Scientist: The target is a DUF1934 domain-containing protein from Eubacteriales: MTKDVIISLTGFQFMQEDGEPEPVAVVTGGQYYFKNGTHYLIYDELVEGFSGSTHNIIKFRPDRLQVHKKGLINVEMIFEEGKKTSASYMTPLGVIDMGLAATGFSLEEEENRIQFHVEYSLSVDQAYSADCRIDLEIRSKEEGNFRLDEGIEKKTEE

The starting design is an 84-residue minibinder: GLEELVDLILEKKSKFKKVRKFLLKSPDEAKEVVSYFHRVNIAGPPKDPEVEGEQAVAEAHARELVKIAEKYGRMDEVKKILNQ

Predicted complex (target, then binder):
């Protein structure tokens, strides 16, 4: 995996009456590194036409996911298999307490692609829980630029 | 209508909490509330080009709760809660 990556983050909620959930997705460039068994992603979400942004740090391993967002929205979500965790979502209208109960993790690693999936239950104010899924895909950005880099290296021959 | 209730929610943090707790009492409305915040946690609030900054976030949250109330026929009950 290269340092410069393309990150795809997709959220699903399973609702019986609609049949298929409408996913929400973010696709952006960012930076990746791996240290001490933990995968790290760092990226910024810029809001077009506004001066605000949201800084994201994602950390994951086979049994844990941490999503930290700071800026336009402020939340930290921690998912641990077999444990209930809480997230405090800080809003201008007050703090919203959310419960997270991770029920499944899946990690598939390839040289230039990582797929990570978390199934979990989400509750708000300790009330009704919904079944959700997060899908995270990471692709080497230089693999997308590989044809350009290959051509440059062949022509210049170091 | 919808805009009136949004404005009432934005007057006080306690009104937002009251409406949120009311909607969370019924399973169908609760699923919608939880679904909304799931989406916010992934991709942020829905964009509104006419509203910026923290106010944009507050309005997006208030508007979504009122839309859920409207979808499930709770507008009169929410209006009653907001006028207490």

Where do they meet?

Colleague: The binder's third helix lies across target strands bearing Met77, Tyr89, Ile96, Met98 and Leu122, a largely hydrophobic surface. Neighbouring helices reach the target loops around Leu93 and Asp125. Every structure and outcome here is computed, and none is measured.

Scientist: Would E32S tighten or loosen the grip on the target?

Colleague: Neither, the predictions suggest. Binder Glu32, in the third helix, only grazes target Met15, and serine makes no lasting contact, so there seems little to lose. The starting design remains the incumbent.

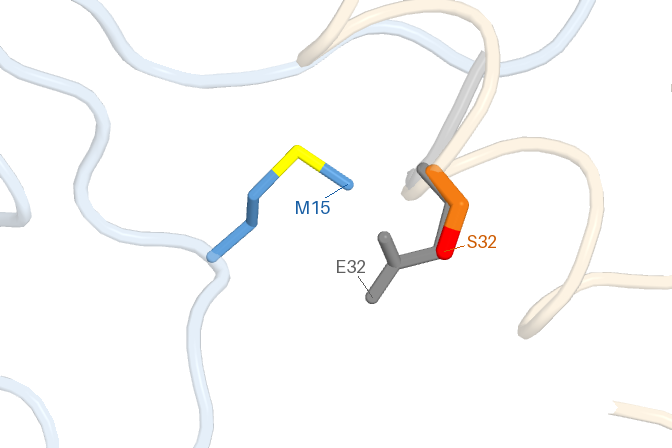
E32S beside target Met15, with the old side chain gray, the new one orange and target residues blue. The close-ups each come from a single predicted structure, whose polar contacts are dashed; some don't hold up in repeat predictions, and the text doesn't count them.

Scientist: Comment on whether R20A favours or disfavours binding.

Colleague: It strongly disfavours predicted binding, and is dropped. Binder Arg20, in the second helix, rests against target Ile96 and forms a salt bridge with Asp125. Alanine does neither. Binder Leu10, Leu24 and Pro27 also lose contacts, though Val34 gains one with target Tyr128. Arginine probably suits this spot because its long stem covers a hydrophobic residue while its tip meets an acid.

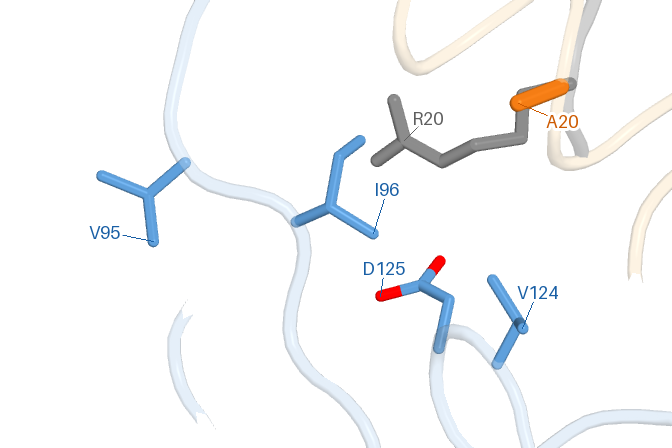
R20A with target Val95, Ile96, Val124 and Asp125.

Scientist: Does F16W favour binding or disfavour it?

Colleague: Neither, as modelled, so phenylalanine stays. Binder Phe16, also in the second helix, sits on target Leu93 and Ile96. Tryptophan keeps both and adds Gly94, while binder Leu10 loses touch with target Leu93. Either aromatic ring appears to cover this patch adequately.

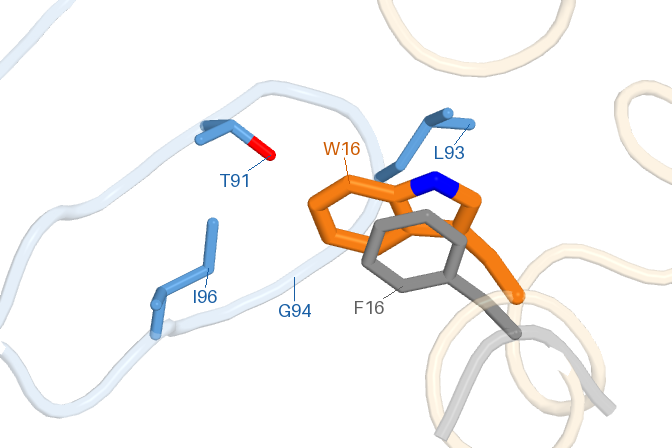
F16W with target Thr91, Leu93, Gly94 and Ile96.

Scientist: Would R20Y leave the binder binding any differently from the incumbent?

Colleague: Yes, more weakly by prediction, so arginine stays. Tyrosine lies against target Ile96, Val124 and Asp125 but cannot form a salt bridge. Binder Lys21 pairs with Asp125 instead, while binder Leu10 and Leu24 each lose a contact. Since alanine fares worse still, I infer that bulk at position 20 helps, and that bulk with a positive charge helps more.

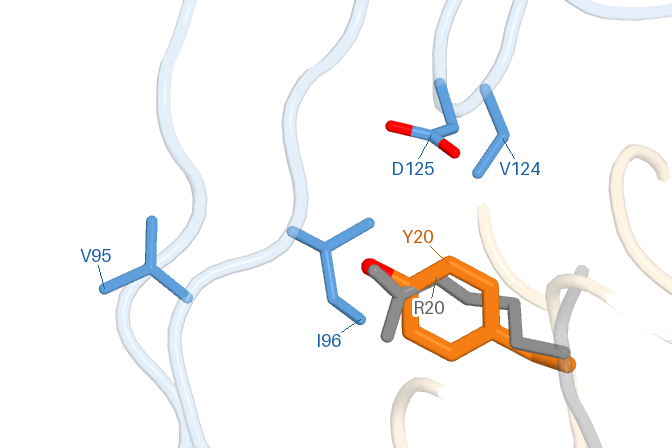
R20Y with target Val95, Ile96, Val124 and Asp125.

Scientist: Is the L24I variant a better binder than the incumbent?

Colleague: No, they are predicted to be on par, and leucine stays. From the second helix, binder Leu24 touches target Val124, Asp125 and Ala127. Isoleucine gives up Val124, and binder Pro27 comes away from target Tyr128. The exact fit against this loop seems to matter little.

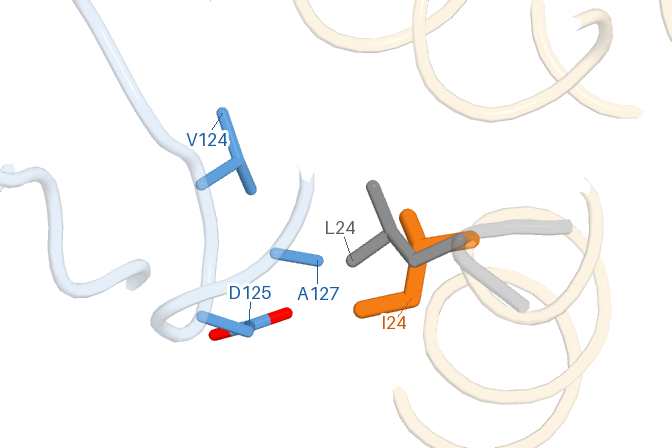
L24I with target Val124, Asp125 and Ala127.

Scientist: What happens to binding if we go with N41L?

Colleague: It is predicted to improve, and this variant becomes the incumbent. Binder Asn41, in the third helix, touches only target Met77. Leucine reaches Val75, Met77 and Met98, and its backbone hydrogen-bonds to target Lys69, though binder His38 loses its hydrogen bond to the backbone of target Phe12. Burying a polar amide without a partner is costly, so leucine plausibly suits these greasy neighbours better.

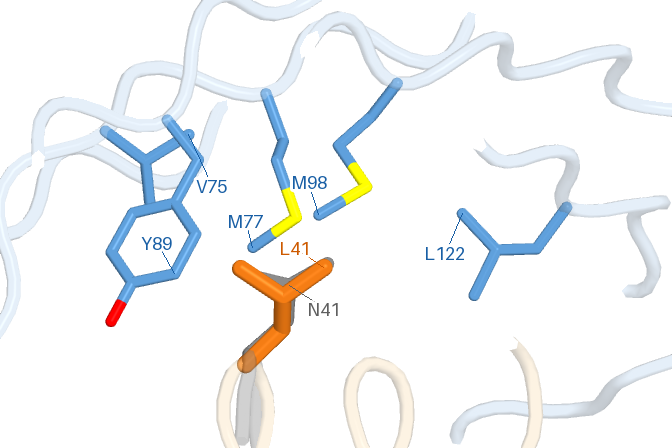
N41L with target Val75, Met77, Tyr89, Met98 and Leu122.

Scientist: With Leu41 in place, would A56T tighten or loosen the grip?

Colleague: Tighten it, according to the predictions, so the incumbent now carries N41L/A56T. Binder Ala56, in the loop before the fourth helix, rests on target Phe50. Threonine only brushes that ring, so its own contact doesn't explain the gain.

Around it, binder Gln55 gains a backbone-to-backbone hydrogen bond with target Gly49 and settles against Phe50, and binder Val57 meets target Ile73. Binder Pro45 and Glu54 let go of target Ile73 and Pro92, respectively. Threonine's branched side chain may favour a loop shape that fits better.

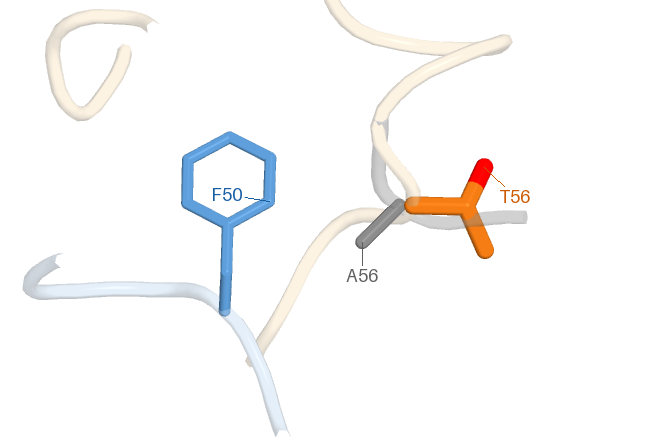
A56T beside target Phe50.

Scientist: Comment on whether E32D favours or disfavours binding.

Colleague: It is expected to do neither, and the incumbent stands. Neither acid holds a stable target contact from binder position 32. Neighbouring Lys31 loses its salt bridge with target Glu17 at no evident cost, perhaps because water competes well for such pairs.

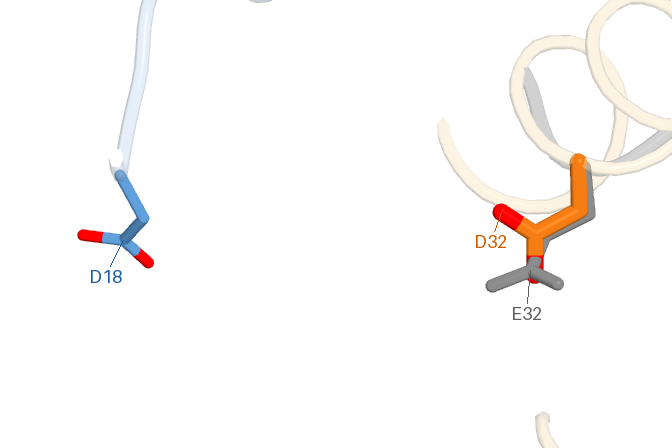
E32D near target Asp18.

Scientist: Does V40Y favour binding or disfavour it?

Colleague: It heavily disfavours predicted binding, so valine stays. Binder Val40, in the third helix, sits against target Tyr89. Tyrosine keeps that contact, adds a hydrogen bond to Tyr89 and reaches target Ile73, while binder Val57 loses its hold on Ile73. The contacts alone don't account for so large a drop. The big ring may crowd the space where the fourth helix docks.

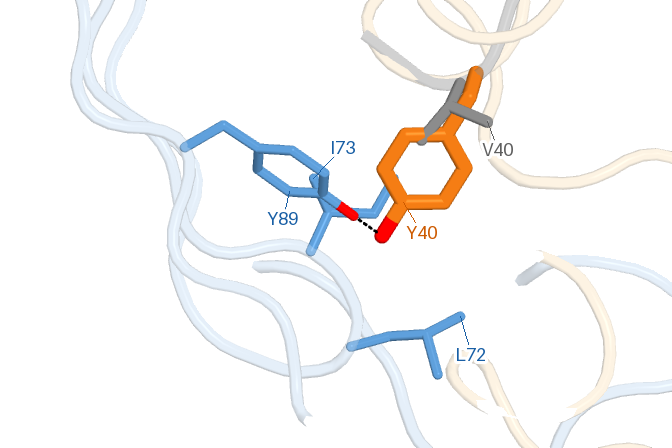
V40Y with target Leu72, Ile73 and Tyr89.

Scientist: Would K79E make the binder bind any differently?

Colleague: No, predicted binding is essentially the same, and lysine stays. Binder position 79, in the fifth helix, has no persistent target contact with either residue, which probably explains why even reversing its charge goes unnoticed.

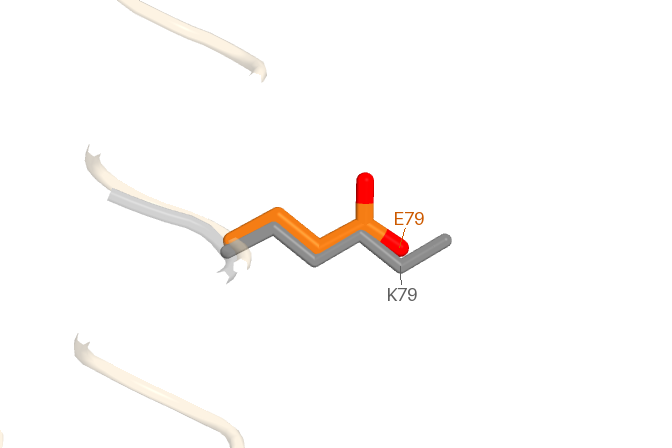
K79E, with no target residue close enough to be drawn.

Scientist: Is the K47R variant a better binder than the incumbent?

Colleague: No, they are level in the predictions, so the change is left out. Binder Lys47, in the loop after the third helix, lies along target Glu48 and Gly49, as does arginine. Both are long and positive, and neither forms a salt bridge there, so they look interchangeable.

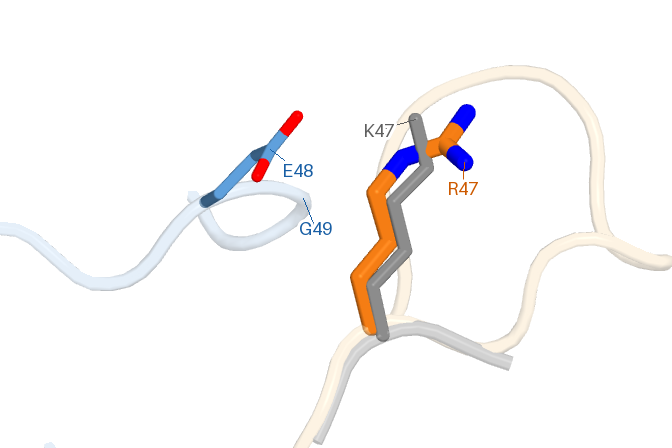
K47R with target Glu48 and Gly49.

Scientist: What happens to binding with Y72F?

Colleague: Predicted binding is roughly unchanged, as is the incumbent. Binder Tyr72, in the fourth helix, makes no regular contact with the target, nor does phenylalanine. The hydroxyl apparently adds nothing to the interface.

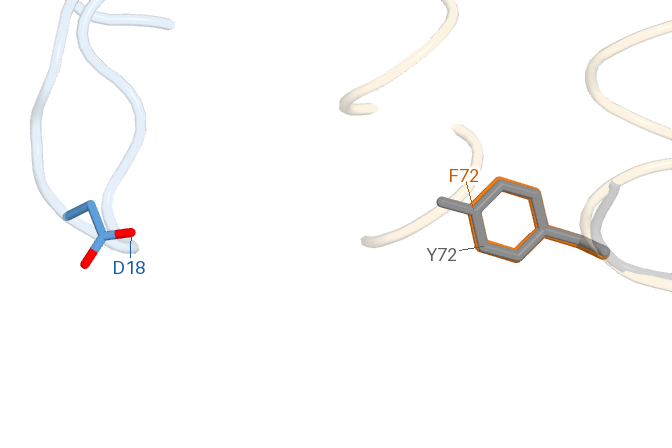
Y72F near target Asp18.

Scientist: Would L24T tighten or loosen the grip?

Colleague: Likely neither, as computed, and leucine stays. The smaller, more polar threonine keeps target Ala127 but loses Val124 and Asp125, while binder Ile9 picks up target Leu93. Together with the isoleucine variant, this suggests that position 24 touches the target without being an anchor.

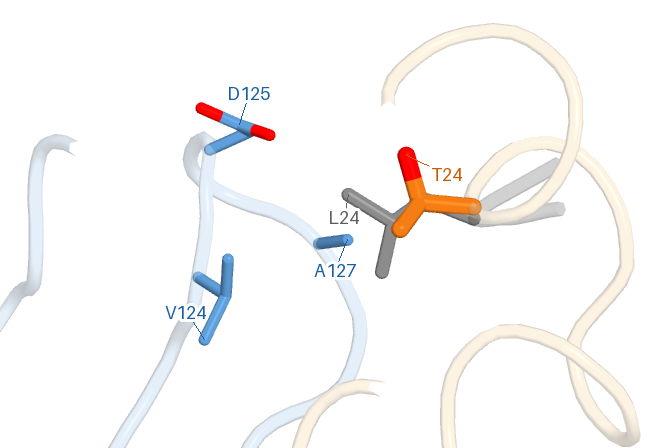
L24T with target Val124, Asp125 and Ala127.

Scientist: Comment on whether Q55L favours or disfavours binding.

Colleague: It does neither in the predictions, so glutamine stays. At this binder loop position, both residues lean on target Phe50 and share a backbone hydrogen bond with Gly49. In the variant, binder Glu54 also touches Phe50. A backbone bond needs no particular side chain, which may be why the swap is tolerated.

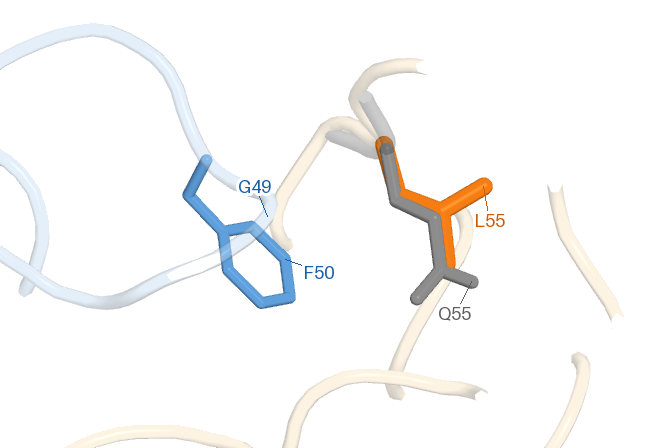
Q55L with target Gly49 and Phe50.

Scientist: Does K21A favour binding or disfavour it?

Colleague: Neither, it seems from the modelling, and the incumbent holds. Binder Lys21, in the second helix, touches target Asp125 and forms a salt bridge with it, and alanine loses both interactions. Binder Arg20 already pairs with that acid, so a second positive partner may be redundant.

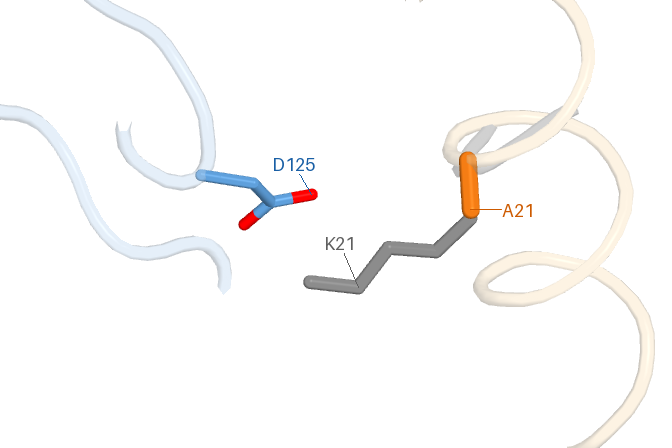
K21A beside target Asp125.

Scientist: Which design comes out best overall?

Colleague: The one carrying N41L/A56T, which has a confidently modelled interface and is predicted to bind far better than the start: GLEELVDLILEKKSKFKKVRKFLLKSPDEAKEVVSYFHRVLIAGPPKDPEVEGEQTVAEAHARELVKIAEKYGRMDEVKKILNQ

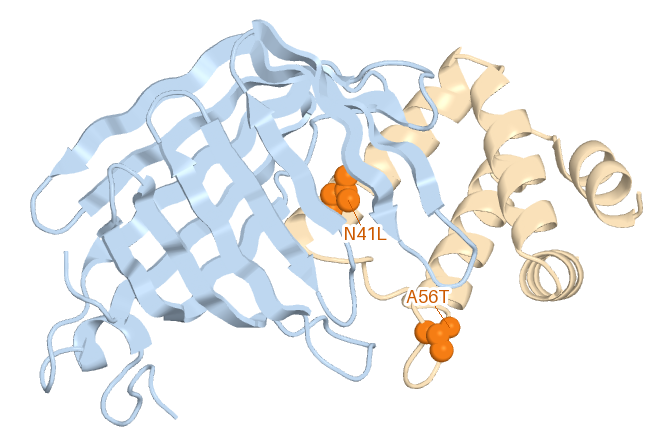
The final complex, with the target pale blue, the binder pale orange and the side chains changed by N41L/A56T as orange spheres.

Scientist: So what does this target want from a binder?

Colleague: The predictions favour a largely hydrophobic helix face across its strands. Binder Val34, Phe37, His38 and Ile42 form much of that face, though no variant tests them. Beside them, position 41 does better with leucine against target Val75, Met77 and Met98, and position 40 with compact valine against target Tyr89.

At the edges, they favour arginine at binder position 20, spanning target Ile96 and Asp125, and threonine at 56, with its loop lying along target Gly49 and Phe50. Either phenylalanine or tryptophan serves at 16. Binder positions 21, 24, 32, 47, 55, 72 and 79 tolerate the changes tried.

The predictions argue against giving up Arg20, putting a large ring at 40 or leaving a polar amide at 41. An added contact is no sure gain, so judge each side chain by how it suits its surroundings.